# Substitutions in a minibinder against a Roizmanbacteria ChaN domain-containing protein

Target sequence: MTLDNFLNIFKDRKIVAFGETHHGQHTSFFNKLSNNLDRFNGVFLEMPVSDQPSVNYYLKNGNFDDRLKGLIAGAMGEGKDIESTTKAILDYGKIVPIVCIDSSKKQDDIYKNKSIHGYYFHKGNSRDEDMFKNIVEKYKEGERWVLISGAKHLELGSHHRSHEKTLGTRLKERFGEELFRVCLTTNEDGTKEIDEVACYLDREGGITEASYLSQFDAYIVTPSYLALSPVFS

Starting binder sequence: MRRFIMELKVFSEYGRERFRLEITEEEMQQNIREALEHGGDVVIEPAVNEDGEPVLRLSFEAEDYDDDDLLKFVVDFREV

In silico complex, binder last:
Amino acid sequence: MTLDNFLNIFKDRKIVAFGETHHGQHTSFFNKLSNNLDRFNGVFLEMPVSDQPSVNYYLKNGNFDDRLKGLIAGAMGEGKDIESTTKAILDYGKIVPIVCIDSSKKQDDIYKNKSIHGYYFHKGNSRDEDMFKNIVEKYKEGERWVLISGAKHLELGSHHRSHEKTLGTRLKERFGEELFRVCLTTNEDGTKEIDEVACYLDREGGITEASYLSQFDAYIVTPSYLALSPVFS
Amino acid sequence: MRRFIMELKVFSEYGRERFRLEITEEEMQQNIREALEHGGDVVIEPAVNEDGEPVLRLSFEAEDYDDDDLLKFVVDFREV
């Protein structure tokens, strides 16, 4: 099934969310998704609200500012095409509005408290609540939006370590059946085309608050490993 | 009052974040103390930054509470 046909099945959905996993290379998928963005009113990104000026700078000038250069240059792990994936997603802003929705509380703690330790162990258990609030504040009734974030935030239930109710759970409570959540996963043989869609994988009907595994509405298989981009941090 | 530029680099699976801010000596000392208390593999050493400036470099590891990720911190202090 092509991505175009897939999106036509869900044309009545108000939020179509795509969850990135660390083990897949998703650049080809994100390039294909751009061909369908004109069906939507905008794109929400899991990037801190404080990074919106850097996204806007990129869209205006065609170049990364020092902030984004630093994020891309510092990327680690086994990911390939970090810059290409970042460009693929940020270039959505050439088609529709692109809006950063992640919490800036880590950044605020550093600047307000002059402390690096809030980064790794002082958290308001509100990161996903902040993302949800930022989405709802921007969302206008009748609109259709794409959401791109890490798949962990789109699972139903609570985060394993913080016990915070996930963004996916908050969105499901607000939007009900108008929310559609897609997990970007890997092809186990690594050679299949990226536009192949597994729309039927239904793992669990009764995901509880304690679940760190949750059912997605659909799965999209990507052909290779790991693209780590600052748009999912 | 002595003041320092603190340049923080945080390395994760998602990339590197960079922060630069002016702090007091007391704030510098508190950050070092907390890293010694809570950080893994803490190293404090003289170094030279990317601009060729001499710095005091604090390096350590800590887990990201939100993402269950191991973070590496490199923090440079220089007096202004």

The target is a haem-binding uptake Tiki superfamily ChaN domain-containing protein from Candidatus Roizmanbacteria, or possibly one domain of it. The site centres on target residues Lys106 to Arg127, which include the nonpolar and aromatic Ile110, Tyr111, Ile116, Tyr119, Tyr120 and Phe121. The 80-residue binder meets this stretch with its strands, first helix and a loop, and also reaches target His22, Gly74 and Arg161. All structures and binding effects described here are computed, not measured. Each candidate is made from and compared with the current lead, initially the starting design.

(1) Variant Arg18→Val/Tyr65→Gln behaves in the prediction as a severely compromised binder. In the starting design, binder Arg18 in strand 2 grazes target Arg67, and binder loop residue Tyr65 rests against target Arg161. The candidate has no reliable bound arrangement, so its contacts cannot be read and neither substitution can be blamed alone. It is not retained.

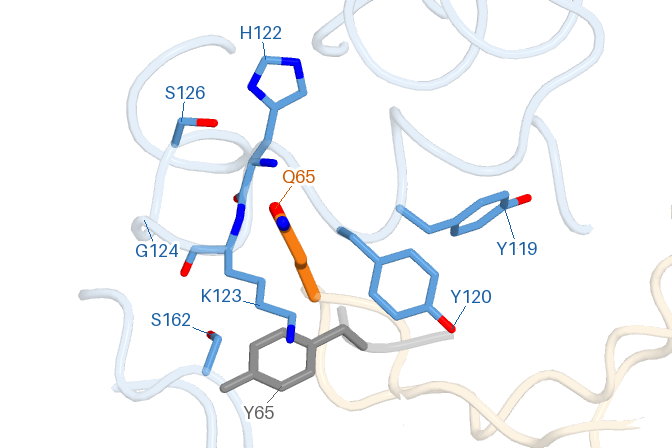
Tyr65→Gln, with the old side chain in gray, the new one in orange and target residues including Tyr119, Tyr120 and His122 in blue. The close-ups each come from a single predicted structure, whose polar contacts are dashed; some don't hold up in repeat predictions, and the text doesn't count them.

(2) The predicted change in binding for Tyr65→Gln/Asp68→Gly is an increase. Both original residues lie against target Arg161, with which Asp68, in strand 5, forms a salt bridge. Binder Gln65 instead lies along target Tyr120, Phe121 and His122 and hydrogen-bonds to Gly118, Tyr119 and His122, largely through their backbone. Binder Asp69 takes over the salt bridge. Glycine may give the loop freedom to settle there, although its contribution is not isolated. This candidate becomes the current lead.

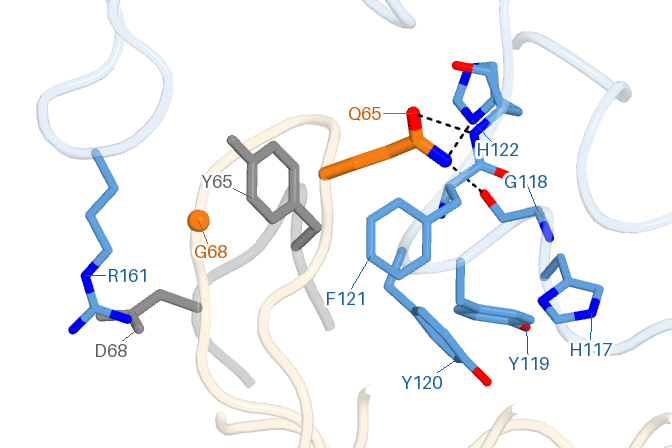
Tyr65→Gln/Asp68→Gly, with target His117 to His122 and Arg161.

(3) The Glu50→Ser variant looks, as modelled, like neither a better nor a worse binder than the current lead. Neither residue at this loop position makes lasting contact with the target. The pose shifts, adding contacts from binder Arg16 to target Gly70 and Leu71 while breaking the hydrogen bonds from binder Glu34 to target His117 and binder Gln65 to target Tyr119. These changes may offset one another, and the lead stands.

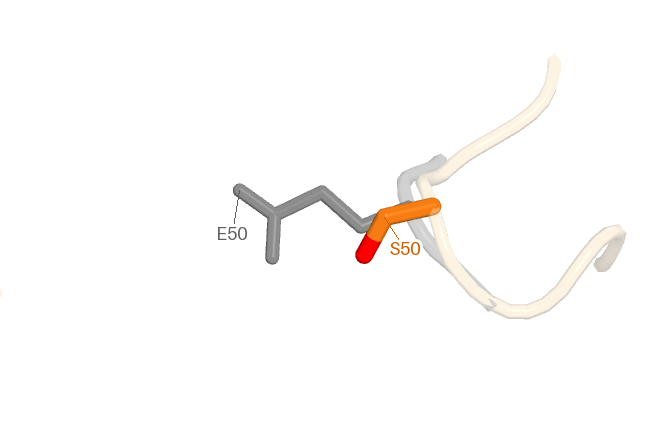
Glu50→Ser, with the old binder overlaid on the new pose and no target residue near enough to draw.

(4) For Met6→Phe, predicted binding to the target is lower. Both side chains at this strand 1 position touch target Ile116, but the pose moves and binder Gln65 loses its hold on target Tyr119 and Tyr120. A rigid ring may fit here less easily than flexible methionine, which is kept.

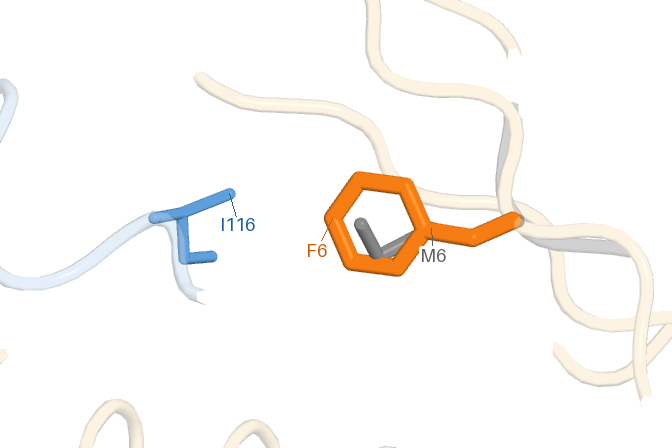
Met6→Phe beside target Ile116, with the old binder overlaid on the new pose.

(5) Following Tyr14→Asp/Glu17→Pro/Gln65→Glu/Asp69→Glu, computed affinity decreases relative to the current lead. Binder loop residue Tyr14 contacts target His22, Lys152, Phe232 and Ser233, whereas Asp14 has no stable partner. Pro17 removes a hydrogen bond from strand 2 to target Tyr119, and Glu69 lacks the salt bridge to target Arg161. In a shifted pose, binder Glu65 exchanges the hydrogen bonds of glutamine for salt bridges to target Lys106 and Arg127. The effects cannot be separated, and none of the substitutions is carried forward.

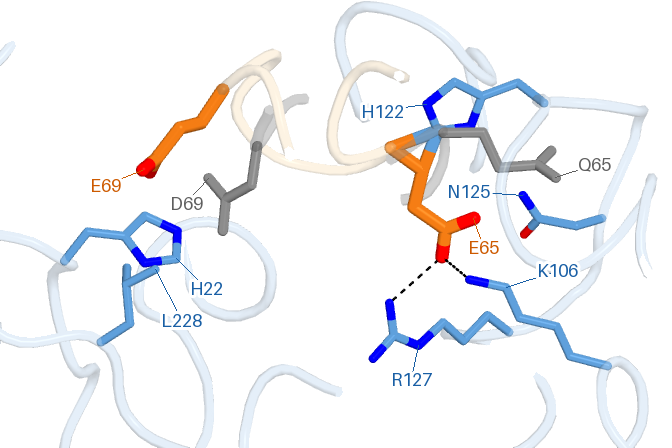
Gln65→Glu/Asp69→Glu, with target His22, Lys106, His122, Arg127 and Leu228 and the old binder overlaid on the new pose.

(6) Predicted affinity following Asn31→Glu turns out far lower. Binder Asn31, in helix 1, hydrogen-bonds to the backbone of target Lys114 and Ile116, while the candidate cannot be placed with any certainty. Glutamate is longer, charged and unable to donate a side-chain hydrogen bond, which probably makes it a poor match for this stretch of backbone. Asn31 stays.

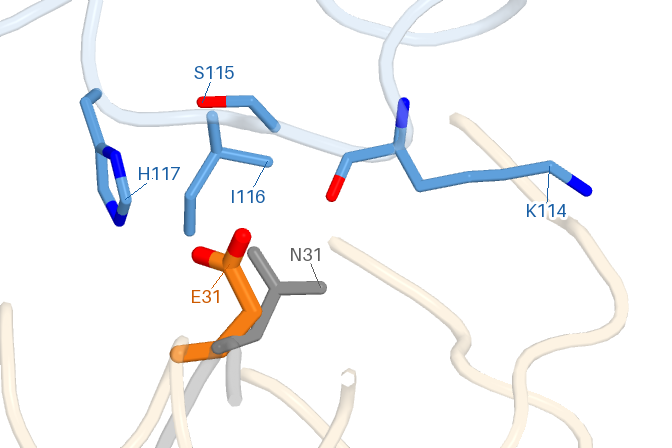
Asn31→Glu, with target Lys114, Ser115, Ile116 and His117.

(7) Variant Leu21→Met behaves as a weaker binder in the model. Binder Leu21, in strand 2, sits against target Ile110, Tyr111 and Lys114. With methionine the pose shifts, and both this residue and binder Leu8 lose contact with Ile110. Branched leucine seems to fill this patch better, and new hydrogen bonds elsewhere do not appear to compensate. The lead is unchanged.

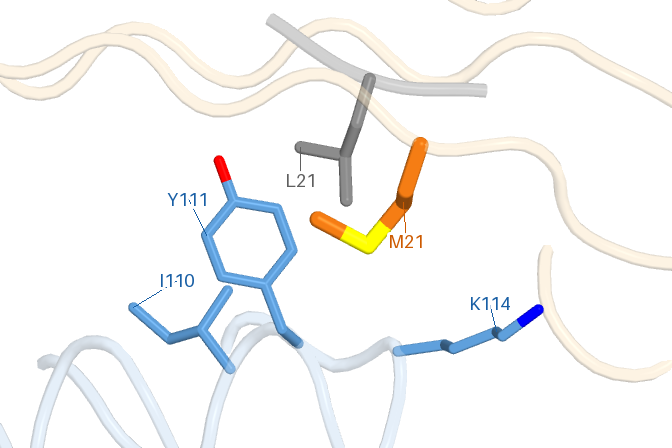
Leu21→Met, with target Ile110, Tyr111 and Lys114.

(8) The computed change in binding for Tyr14→Asp/Gln65→Glu is a large decrease. Carboxylates replace the ring that lies on target His22 and Phe232 and the amide beside target His122, and no dependable pose results. Candidate 5 contains both substitutions yet suffers less, a difference the contacts do not explain. The pair is discarded.

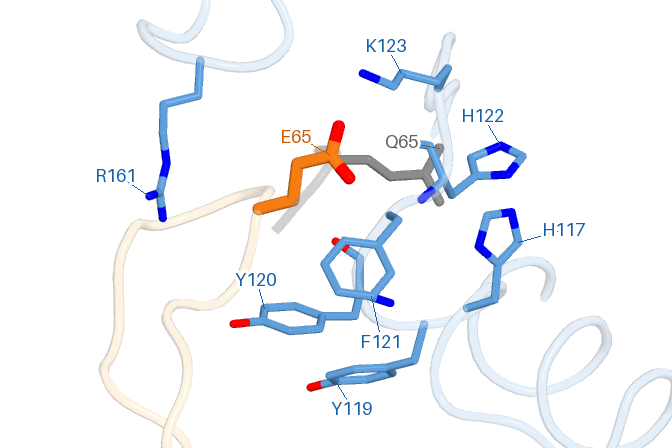
Gln65→Glu, with target residues including Tyr119 to Lys123 and Arg161.

(9) The Asn31→His variant looks, in the prediction, like a worse binder than the current lead. Binder His31 keeps the hydrogen bond to the backbone of target Lys114 and touches Ser115, but no longer engages Ile116, which binder Leu8 also leaves. Together with candidate 6, this suggests that the small amide of asparagine suits the site and that histidine only partly imitates it. Asn31 is retained.

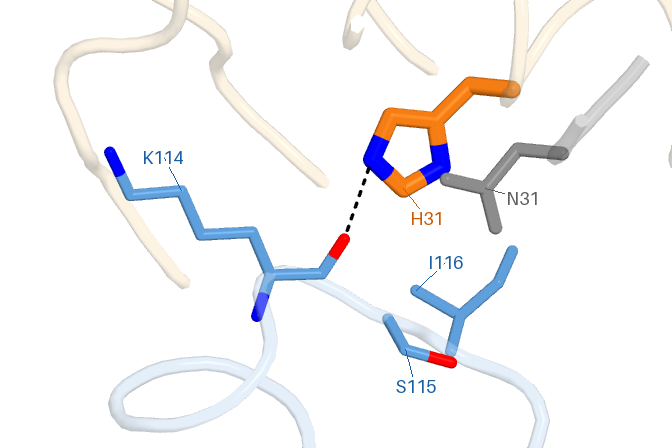
Asn31→His, with target Lys114, Ser115 and Ile116.

(10) For Phe19→Ile, modelled binding to the target is lower. Binder Phe19, in strand 2, spans target Gln107, Ile110, Tyr111 and Tyr119. Isoleucine reaches only Ile110 and Tyr111, and the pose shifts. Hydrophobicity alone therefore seems insufficient here, with the breadth of the ring probably helping to seat the strand. Phe19 is kept.

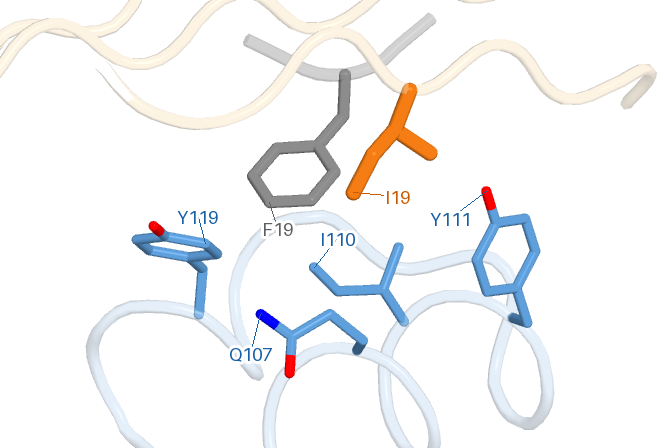
Phe19→Ile, with target Gln107, Ile110, Tyr111 and Tyr119.

(11) Following Tyr14→Asp, predicted affinity decreases sharply relative to the current lead. Binder Tyr14 lies against target His22, Phe232 and Ser233 and hydrogen-bonds to Lys152, but with aspartate no credible complex emerges. A short, charged side chain presumably cannot replace the aromatic surface. This substitution alone could account for the result of candidate 8, and it is not adopted.

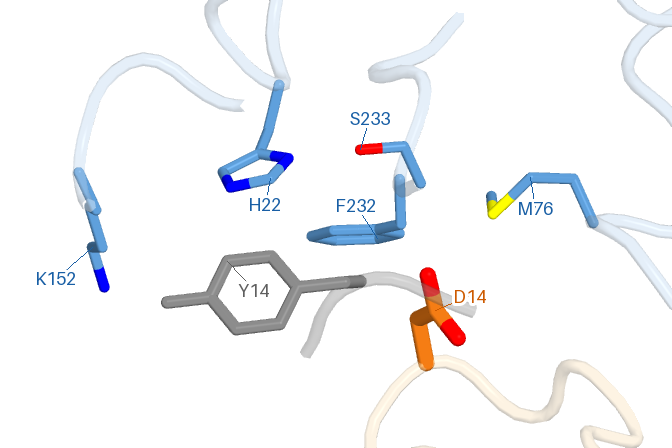
Tyr14→Asp, overlaid on the earlier design's pose, with target His22, Met76, Lys152, Phe232 and Ser233.

(12) Computed affinity following Glu63→Ile turns out higher. Both residues at this strand 4 position only brush target Tyr119 and Tyr120, so local contacts do not explain the gain. Isoleucine generally favors strands and may steady this one. Elsewhere, a main-chain hydrogen bond appears between binder Tyr14 and target Met76. The candidate becomes the current lead.

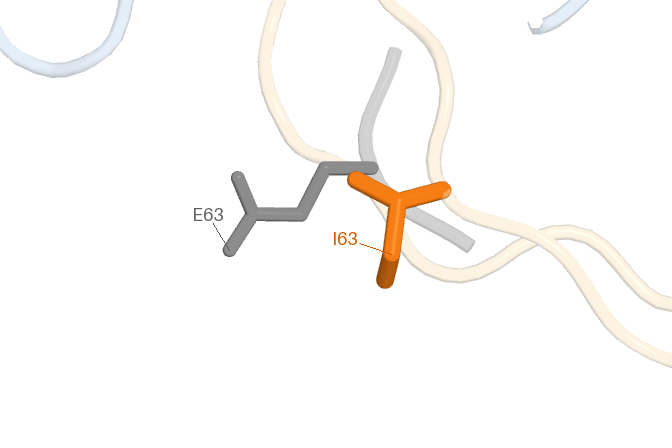
Glu63→Ile, with no target residue near enough to draw.

(13) Variant Glu17→Gln/Arg18→Val/Asp67→Ser/Asp69→Glu behaves as an improved binder in the prediction. Binder position 17 gives up its salt bridge to target Arg67 and hydrogen bond to Tyr119, while Val18 settles on target Gly74. Binder loop position 67, previously in marginal contact, gains a main-chain hydrogen bond to target Ser162. Binder Glu69 leans on target Arg161, whose salt bridge passes to binder Glu13. All four substitutions are carried forward, with none individually credited. The lead now holds both substitutions of candidate 1, suggesting that their effect depends on the surrounding sequence.

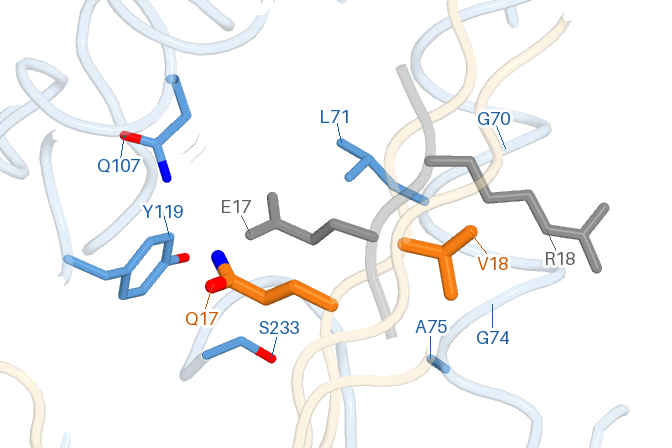
Glu17→Gln/Arg18→Val, with target residues including Leu71, Gly74, Gln107 and Tyr119.

(14) The Ile23→Val variant looks, as computed, like a better binder than the current lead. The smaller branched residue preserves the contact between strand 2 and target Lys114. Elsewhere, binder Arg16 leaves target Met76 and binder Gln65 leaves target His122, so the contacts offer no clear reason for the improvement. Val23 joins the lead.

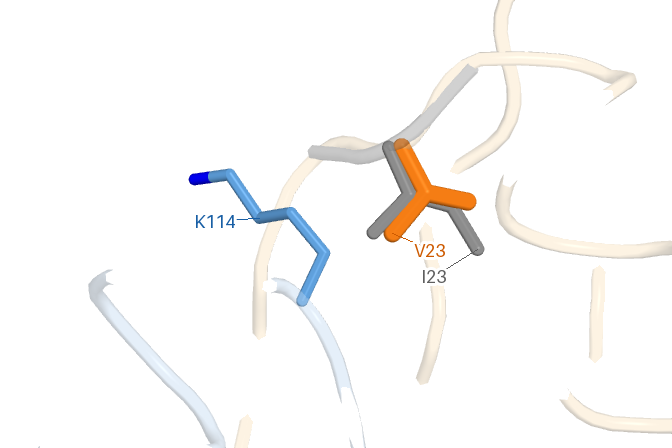
Ile23→Val beside target Lys114.

(15) For Gln65→Glu, binding to the target is predicted to be lower. The main-chain hydrogen bond of this binder residue moves from target Tyr119 to Tyr120, and its packing narrows to target Phe121. Binder Glu34 and His38 also lose their contacts with this aromatic patch, although binder Gln17 and Phe19 engage target Tyr119. Because the two side chains are similar in size, the added charge or lost amide is the likely cause. Gln65 stays.

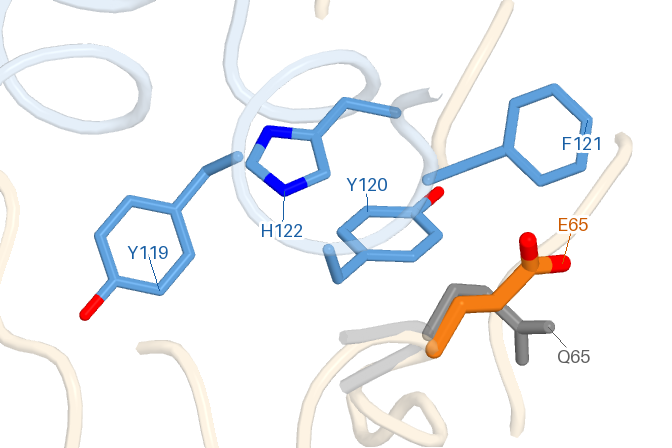
Gln65→Glu, with target Tyr119, Tyr120, Phe121 and His122.

(16) Following Val10→Tyr/Phe19→Met/Gln65→Trp/Phe73→Trp, modelled affinity decreases greatly relative to the current lead. In the lead, binder Val10 (strand 1), Gln65 and Phe73 (strand 5) converge on target Tyr119, while binder Phe19 covers target Ile110 and Tyr111. The candidate has no well-defined placement. Enlarging so many neighbors of Tyr119 may crowd it, but the cause is not isolated, and the set is dropped.

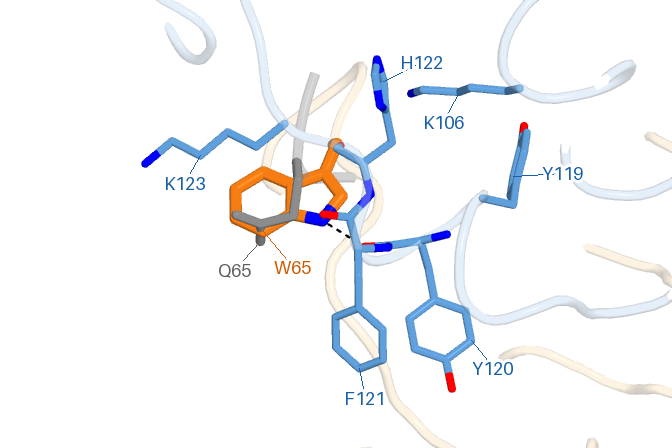
Gln65→Trp, with target Lys106 and Tyr119 to Lys123.

(17) Predicted affinity following Arg3→Lys/Lys9→Arg/Arg16→Met/Gln65→Glu turns out far lower. Binder positions 3 and 9, in strand 1, have no persistent target contact before or after. In strand 2, Met16 still touches target Gly74 but hydrogen-bonds to it through the main chain, where arginine uses its side chain. Binder Glu65 rearranges as in candidate 15. The larger loss here suggests an added cost from at least one of the other substitutions, and the lead stands.

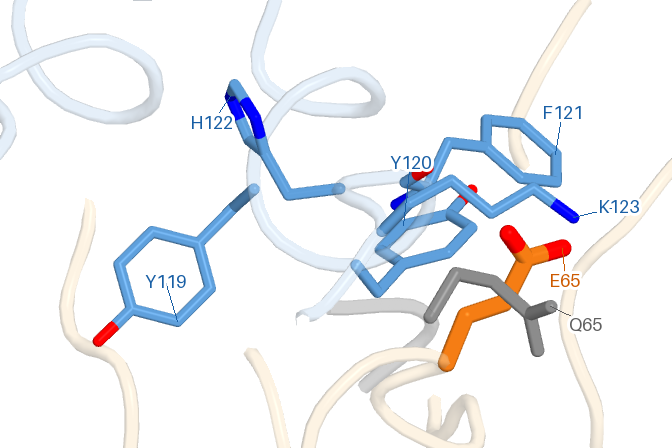
Gln65→Glu, with target Tyr119 to Lys123.

The best design overall is candidate 14, which is predicted to bind far better than the starting design through a well-defined interface. It carries Glu17→Gln/Arg18→Val/Ile23→Val/Glu63→Ile/Tyr65→Gln/Asp67→Ser/Asp68→Gly/Asp69→Glu.

Final binder sequence: MRRFIMELKVFSEYGRQVFRLEVTEEEMQQNIREALEHGGDVVIEPAVNEDGEPVLRLSFEAIDQDSGELLKFVVDFREV

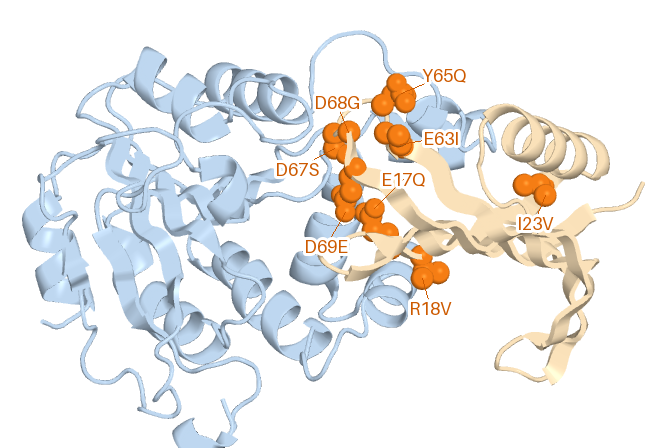
The whole final complex, with the target in pale blue, the binder in pale orange and side chains that differ from the start as orange spheres.

The predictions favor a closely fitted nonpolar face over target Ile110, Tyr111, Ile116, Tyr119 and Tyr120, supplied by binder Leu8, Val10, Phe19, Leu21, Phe60, Leu71 and Phe73. Among the residues compared, they prefer an aromatic ring at binder position 19, leucine at 21, valine at 23 and isoleucine at 63. They also favor neutral amides beside the target's loop backbone, with binder Asn31 at target Lys114 and Ile116, and binder Gln65, introduced together with Gly68, at target Tyr119 to Phe121. Around this core, binder Arg16 and Val18 meet target Gly74, binder Asp64 and Asp66 pair with target Lys106, and binder Glu13 pairs with target Arg161.

Despite the basic residues around the site, the predictions disfavor acidic side chains at binder positions 14, 31 and 65. Tyrosine is much preferred to aspartate at 14, although it is not among the steady contacts of the final model. They also argue against phenylalanine at binder position 6, histidine at 31 and, more tentatively, added bulk around target Tyr119.